User: A tryptophan sits on a strand in the binding site of my target, an Lcl C-terminal domain-containing protein from a Gammaproteobacteria bacterium.

The target: MNLFRCFFIILLGSVAGANSPAVMAQSCNSKILTTSPTQRFHDNQDGSITDQQTGLQWSRCSLGQHWNDNTCQNEARALPYVIVALVAKEGWRLPSISELSSLVELRCSNPAINNKIFPATASAVYWTATRFISRDGYFWQVHFLHGEAIPEKADSVAYVRWVRDP

My starting minibinder, 73 residues long: DEDEDEDEDEDEEEKEQLKRVLSRMLRRIGILREMLKEPDDDSDPNSSYRDKQLKMLIRQLEEIIQEIEAMLQ

Predicted structure:
């Protein structure tokens, strides 16, 4: 009786946890003006995109993924800030808070980004290089569930979208 | 009549969703405005560029807030 009760409770808990929360589809309100229309971006056809509004070049995939077959493959990696600095590729950098916030699609959530341009973006926090000046050891992040700017400790983990200058 | 009841419930749910979107956007614009008040980072020669980008984002938010407020009238 006890073994079956523990087994059933574990299975029920696992099934309940597995069924609901993982991934809802992106939700966009077409009645709200887009801030990141697809035509704003030029596809460089090498896994990078040029934002024609700013001239900045962005990786289409998050750190840990790679561009292949017109999609971002593998899992994105969430890393502490100091590790991100160690794995930065030559010519690529973390964006500032204003640069990364400029990619937020205000009419969408889960994620709050144009997912035709930036497929497989995590609905989670992404690092910026901008220090939160009011508190040492904190940096600004963008949380792409709704596109909110959040200050967070550098030893927390967050995802990365690389940017580079033209 | 049941379709009307369902339509009325859907309208109320859509309005509640728009109110939540509005609340989030008002908080975001407040955060961006506070960032404009923060002193520049010593290491950033592009503080003028940062301020221009923040002001542009704030203006986009203001426009969308006005749209949502109009939808809620």
């Amino acid at each position: 009786m006890n073994l079956f009760r523990c087994f059933f409770i574990i299975l029920l808990g696992s099934v309940a946890g597995a069924n609901s929360p993982a991934v809802m589809a992106q939700s966009c309100n077409s009645k709200i003006l887009t801030t990141s229309p697809t035509q704003r971006f030029h596809d460089n056809q090498d896994g990078s995109i040029t934002d024609q509004q700013t001239g900045l070049q962005w990786s289409r995939c998050s750190l840990g993924q790679h561009w292949n077959d017109n999609t971002c493959q593998n899992e994105a990696r969430a890393l502490p800030y100091v590790i991100v600095a160690l794995v930065a590729k030559e010519g690529w950098r973390l964006p500032s808070i204003s640069e990364l916030s400029s990619l937020v699609e205000l009419r969408c959530s889960n994620p709050a980004i144009n997912n035709k341009i930036f497929p497989a973006t995590a609905s989670a926090v992404y690092w910026t290089a901008t220090r939160f000046i009011s508190r040492d050891g904190y940096f600004w992040q963008v949380h792409f569930l709704h596109g909110e700017a959040i200050p967070e400790k550098a030893d927390s983990v967050a995802y990365v979208r690389w940017v580079r200058d033209p | 009549d049941e379709d009307e009841d369902e339509d009325e419930d859907e309208d109320e749910e859509e309005k509640e969703q728009l109110k939540r979107v509005l609340s989030r956007m008002l908080r975001r614009i407040g955060i961006l405005r506070e960032m404009l008040k923060e002193p520049d980072d010593d290491s950033d020669p592009n503080s003028s560029y940062r301020d221009k980008q923040l002001k542009m984002l704030i203006r986009q938010l203001e426009e969308i807030i006005q749209e949502i407020e109009a939808m809620l009238q």

Expert: The binder meets the target mainly through two helices. The structures and binding effects here, however plausible, are computed rather than measured. Each round is compared with the reference, the best design so far.

User: Binder Leu18, in the first helix, grazes target Asn29. Would Leu18 to Lys make predicted binding worse or better?

Expert: Worse. No reliable binding pose emerges, so contacts cannot explain the result.

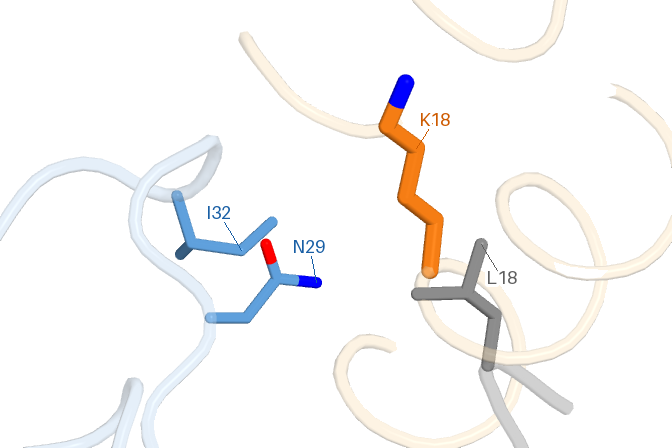
Leu18 to Lys, with the old side chain gray, the new one orange, and target Asn29 and Ile32 blue. Each close-up shows one of several predicted models, with close polar atoms joined by dashes; some don't hold up in repeat predictions, and the text doesn't count them.

User: In the second helix, binder Leu54 rests on target Ser98, and binder Glu67 hydrogen-bonds to the target's Leu33 backbone. Could Leu54 to Tyr with Glu67 to Lys boost predicted affinity?

Expert: No, binding is expected to weaken. The binder's placement becomes uncertain, and neither swap can be singled out.

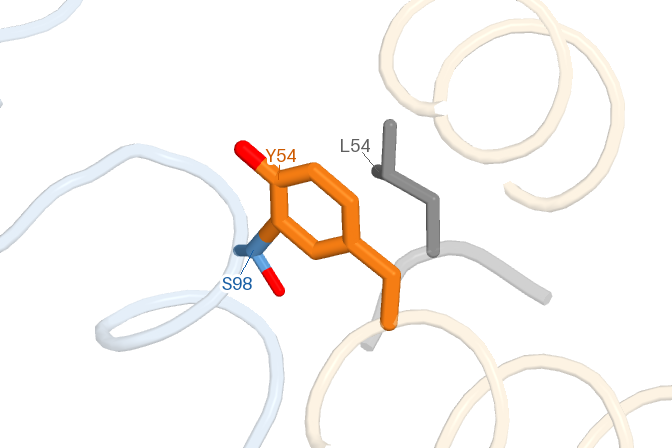
Leu54 to Tyr beside target Ser98.

User: Binder Arg28, in the first helix, lies against target Leu106 and hydrogen-bonds to the His146 backbone. Binder Gln60, in the second, brushes target Thr35 and Leu106. With Arg28 to Tyr and Gln60 to Tyr, is modelled binding tighter or looser?

Expert: Looser, with no dependable pose. Losing arginine's backbone bond may contribute.

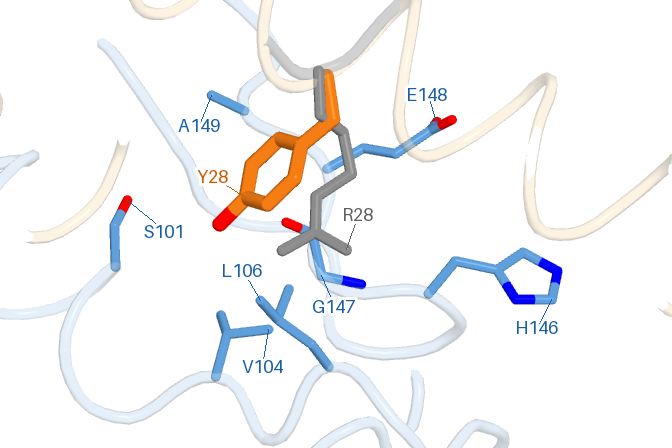
Arg28 to Tyr, laid onto the earlier design's pose, near target Leu106, His146 and Gly147.

User: Binder Arg24 touches and hydrogen-bonds to target His146, while binder Met71 leans on target Lys31. Would Arg24 to Ser with Met71 to Leu be worse or better?

Expert: Worse, by prediction. The complex is too uncertain to show why.

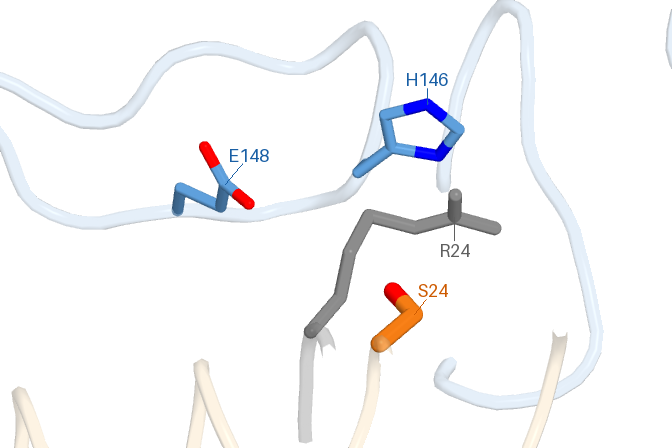
Arg24 to Ser near target His146 and Glu148.

User: Binder Leu18 skims target Asn29, and binder Met25 sits against target Leu106. Could Leu18 to Tyr with Met25 to Leu raise computed affinity?

Expert: No, computed binding falls. Without a trustworthy pose, the cause stays open.

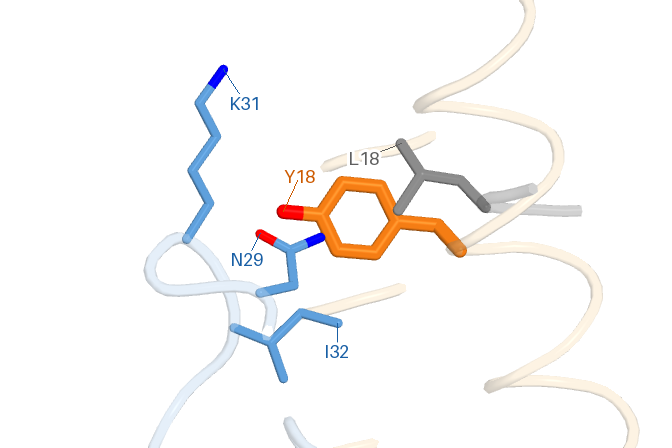
Leu18 to Tyr near target Asn29, Lys31 and Ile32.

User: Binder Arg28 engages target Leu106 and His146, and binder Glu63 just reaches target Leu33. Do Arg28 to Ile and Glu63 to Val tighten or loosen predicted binding?

Expert: They loosen it, and the model finds no convincing placement. Both variants lacking Arg28 fare worse, hinting that it matters, though each includes another swap.

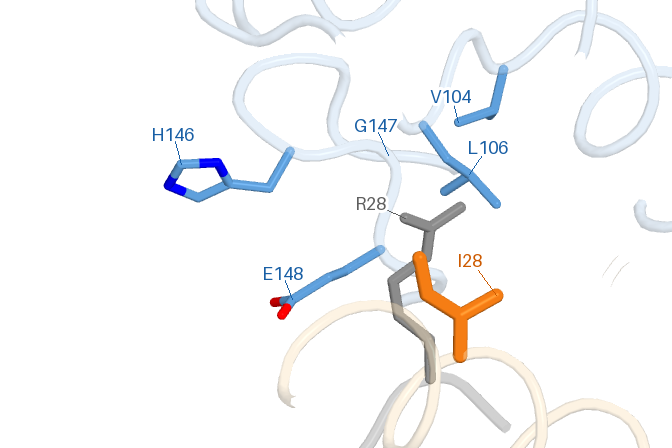
Arg28 to Ile near target Leu106, His146 and Gly147.

User: Binder Gln53, in the second helix, contacts target Ser98. Would Gln53 to Met be worse or better?

Expert: Far better in the prediction, making this the reference. Met53 fits against target Thr54, Ser98 and Glu99. Binder Tyr49 gains a hydrogen bond to target Glu99, while binder Asp41 loses its salt bridge to target Arg131. Flexible, nonpolar methionine probably covers the carbon atoms of this polar patch without the cost of burying an amide.

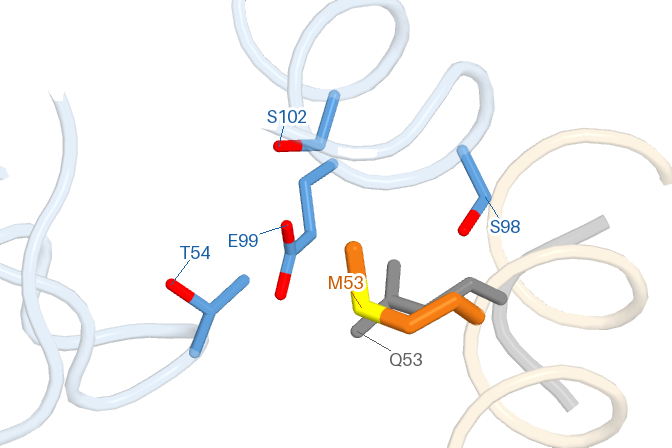
Gln53 to Met among target Thr54, Ser98, Glu99 and Ser102.

User: Binder Met71, near the chain's end, lies along target Lys31. Could Met71 to Leu alone boost predicted binding?

Expert: No, it likely stays level, and the reference stands. Leucine keeps that contact, and binder Glu67 gains packing against target Leu33. This points to Arg24 to Ser as the earlier liability, although the background has changed.

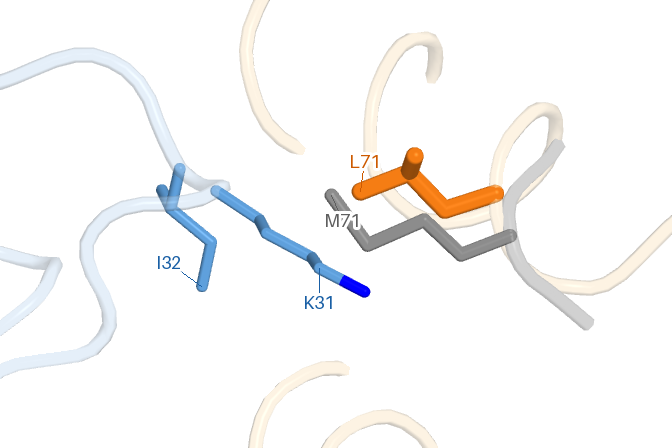
Met71 to Leu beside target Lys31 and Ile32.

User: Binder Met35, in the first helix, meets target Ile97 and the tryptophan, Trp140. Binder Ile64, in the second, meets target Ile32 and Leu106. Is modelled binding tighter or looser with Met35 to Leu and Ile64 to Val?

Expert: Tighter, and both swaps enter the reference. Leu35 keeps both partners, Val64 keeps only target Leu106, and binder Gln60 loses packing against target Thr35. Less flexible leucine may suit the hydrophobic patch, but the credit cannot be divided.

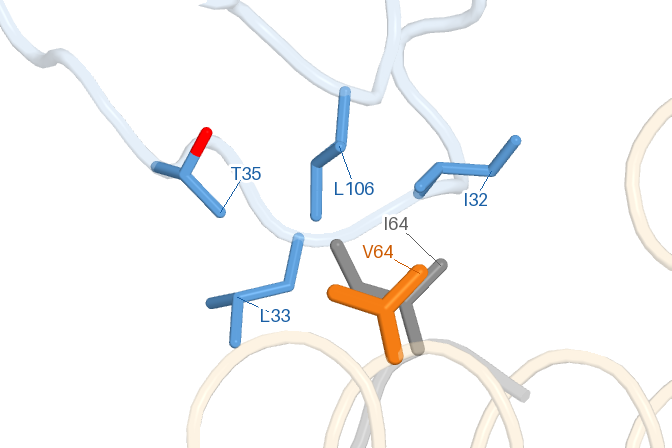
Ile64 to Val near target Ile32, Leu33, Thr35 and Leu106.

User: Binder Arg24 now rests against target His146 and Glu148, and binder Arg27 forms a salt bridge with that glutamate. Would Arg24 to Gly with Arg27 to Leu be worse or better?

Expert: Far worse, as computed. Gly24 scarcely reaches target Glu148, and Leu27 has no lasting contact. Lost packing and charge pairing are plausible causes, and glycine may also destabilize the helix.

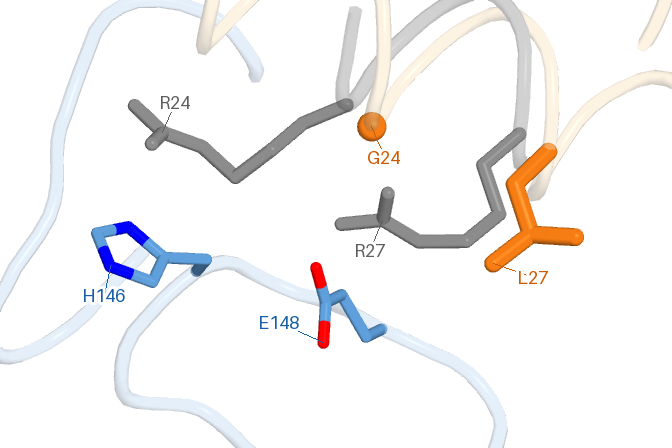
Arg24 to Gly and Arg27 to Leu opposite target His146 and Glu148.

User: Binder Leu35 touches target Ile97 and Trp140, while binder Glu67 touches target Ile32 and bonds to the Leu33 backbone. Could Leu35 to Val with Glu67 to Tyr raise expected affinity?

Expert: No, predicted binding drops sharply. Val35 retains only target Trp140, and Tyr67 merely grazes target Lys31. Valine seems too short to span the patch, and tyrosine poorly shaped for the backbone bond, so either could be responsible.

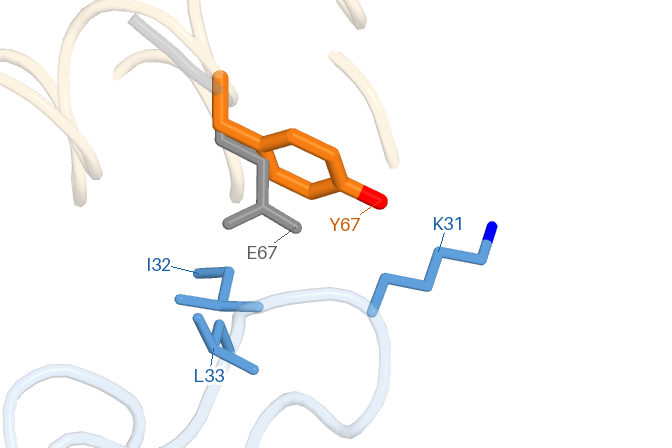
Glu67 to Tyr near target Lys31, Ile32 and Leu33.

User: Binder Arg27 pairs with target Glu148, and binder Leu35 covers target Ile97 and Trp140. Do Arg27 to Tyr and Leu35 to Gln give tighter or looser predicted binding?

Expert: Much looser. Tyr27 has no stable partner, and Gln35 only skims its patch. Binder Ile31 and Glu38 lose target Trp140 and Ile133 respectively, though binder Met56 gains target Thr54. The missing salt bridge and a polar amide facing hydrophobic residues may both hurt.

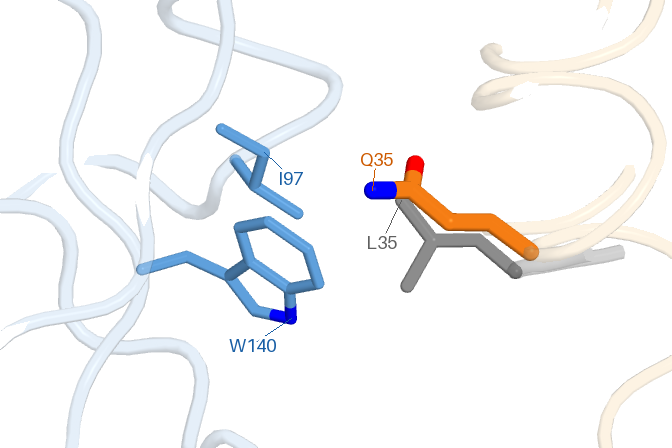
Leu35 to Gln beside target Ile97 and Trp140.

User: Binder Arg24 and Arg27 together engage target His146 and Glu148. Would Arg24 to Asn with Arg27 to Tyr be worse or better?

Expert: Far worse in the model, with no credible pose. That fits a need for positive charge near target Glu148, though no contacts confirm it.

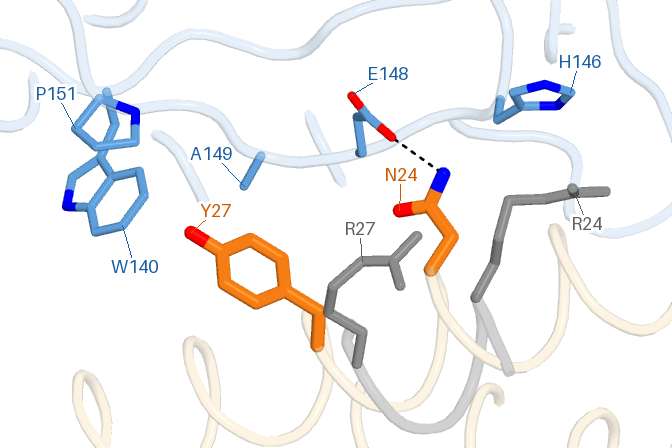
Arg24 to Asn and Arg27 to Tyr near target Trp140, His146 and Glu148.

User: In the second helix, binder Met56 lies against the target's Gln53, and binder Gln60 brushes target Thr35, Arg40 and Gln53. Could Met56 to Leu with Gln60 to Ala boost computed affinity?

Expert: No, a large loss is predicted. Leu56 makes no consistent contact, and Ala60 only grazes target Thr35 and Leu106. Methionine's reach may matter, although its swap is not isolated.

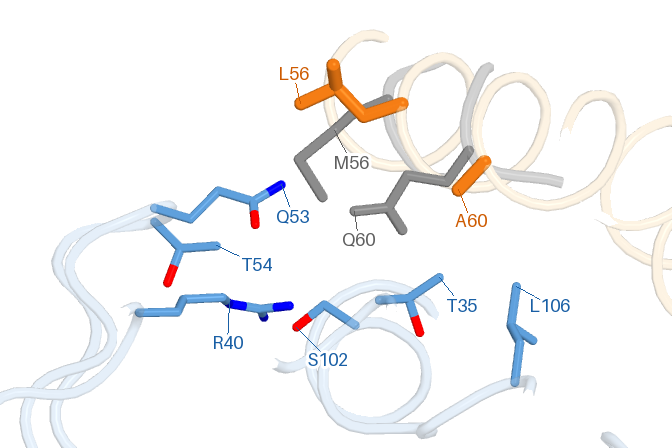
Met56 to Leu and Gln60 to Ala near target Thr35, Arg40, Gln53 and Leu106.

User: Binder Leu35 sits on target Ile97 and Trp140, and binder Leu57 on the target's helical Ser98, Ser101 and Ser102. Is modelled binding tighter or looser with Leu35 to Phe and Leu57 to Ile?

Expert: Much looser, although both keep their partners. Binder Glu38 and Glu67 lose packing with target Ile133 and Ile32 respectively, while binder Gln60 and Val64 gain it with target Thr35 and Ile32. These shifts do not clearly explain the drop; a bulkier ring or different branching may fit poorly.

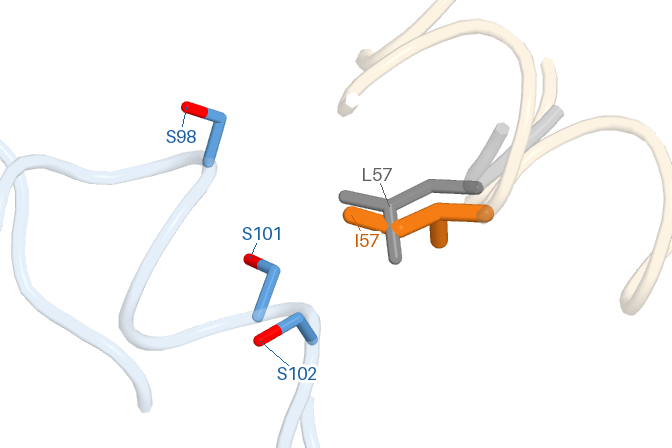
Leu57 to Ile against target Ser98, Ser101 and Ser102.

User: Binder Met25, in the first helix, contacts target Leu106. Would Met25 to Ala make predicted binding worse or better?

Expert: Neither, so the reference stays. Ala25 loses the contact, while binder Leu18 and Val21 settle against target Ile32, perhaps compensating.

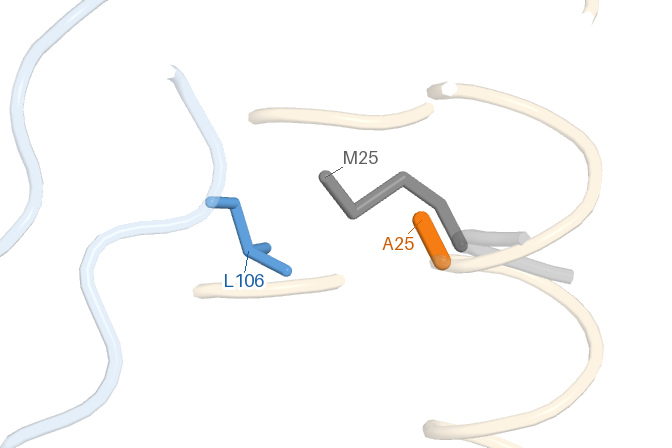
Met25 to Ala near target Leu106.

User: Binder Met25 still meets target Leu106, and binder Glu67 meets target Ile32 and the Leu33 backbone. Could Met25 to Asn with Glu67 to Asn raise expected affinity?

Expert: Yes, predicted binding improves, and both join the reference. Asn25 hardly reaches target Leu106, and Asn67 keeps only the backbone hydrogen bond. Binder Leu18 and Met71 now lie against target Ile32. That packing, or a shorter neutral bonding partner, may help, but neither swap earns sole credit.

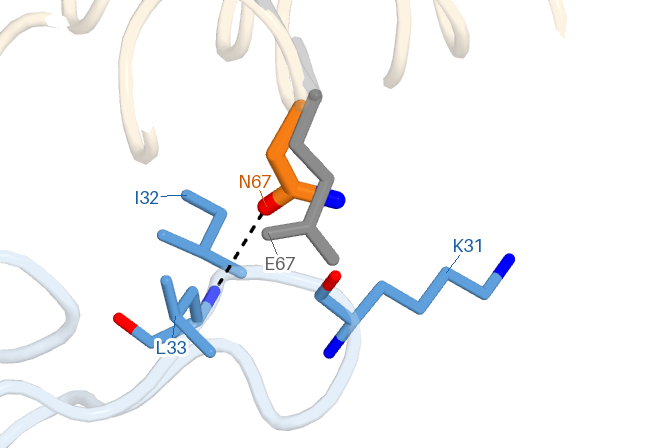
Glu67 to Asn beside target Lys31, Ile32 and Leu33.

User: Binder Lys55, in the second helix, has no persistent target contact. Does Lys55 to Arg tighten or loosen modelled binding?

Expert: Neither; it is expected to bind about as well and is not kept. Arginine also finds no partner, probably explaining the indifference.

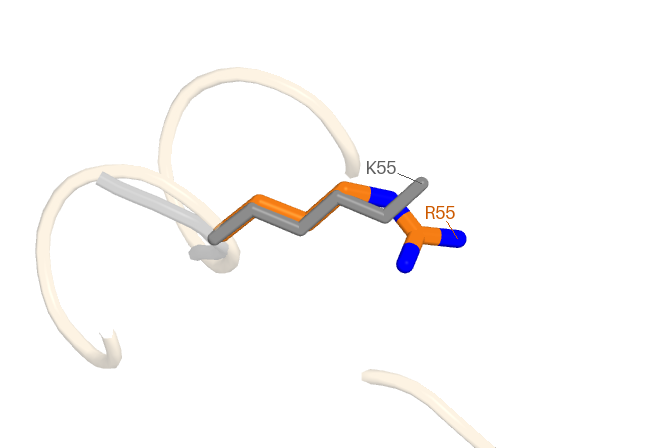
Lys55 to Arg, with no target residue close enough to draw.

User: Binder Met71 now touches target Lys31 and Ile32. Would Met71 to Leu be worse or better in this setting?

Expert: About the same by prediction, so methionine stays. Leucine keeps target Lys31 but loses Ile32, while binder Asn67 gains a hydrogen bond to the target's Lys31 backbone, possibly an even trade.

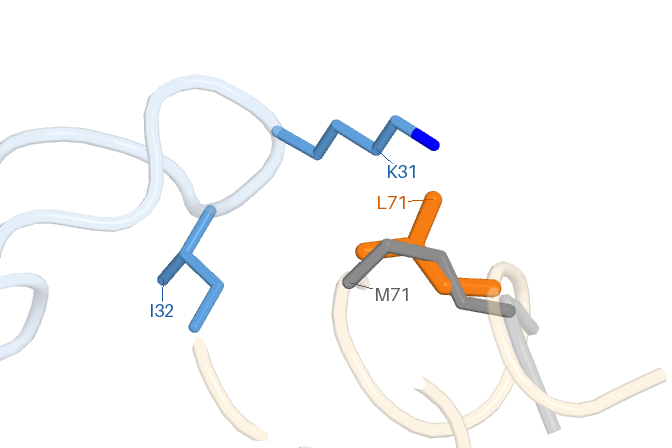
Met71 to Leu near target Lys31 and Ile32.

User: Which design is best overall?

Expert: The one carrying Met25 to Asn, Met35 to Leu, Gln53 to Met, Ile64 to Val and Glu67 to Asn. It is predicted to bind far better than the start, with a confidently modelled interface.

Its sequence: DEDEDEDEDEDEEEKEQLKRVLSRNLRRIGILRELLKEPDDDSDPNSSYRDKMLKMLIRQLEEVIQNIEAMLQ

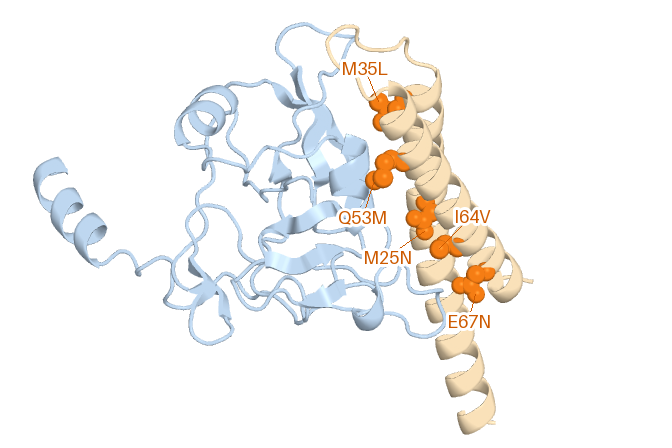
The final complex, with the target pale blue, the binder pale orange and side chains that differ from the start as orange spheres.

User: What does this target want from a binder?

Expert: On the binder's first helix, the predictions favor Arg24 and Arg27 facing target Glu148, and Arg28 bonding to the backbone of target His146 and Gly147. Medium-sized hydrophobic side chains, binder Ile31 and Leu35, cover target Trp140.

On the second helix, the clearest preference is flexible, nonpolar Met53 against target Thr54, Ser98 and Glu99. Binder Tyr49, Leu54, Met56 and Leu57 surround it. Further along, binder Leu61, Val64 and Ile68 cover the target's hydrophobic loop residues, and binder Asn67 supplies a hydrogen bond to the target backbone. Binder positions 25, 55 and 71 tolerate some change.

The predictions discourage lysine at binder position 18, removing the interface arginines, and valine, glutamine or phenylalanine at 35. Variants altering 54, 56 or 57, or placing lysine or tyrosine at 67, also fare worse. Except for lysine at 18, these warnings come from paired swaps, so individual blame remains uncertain.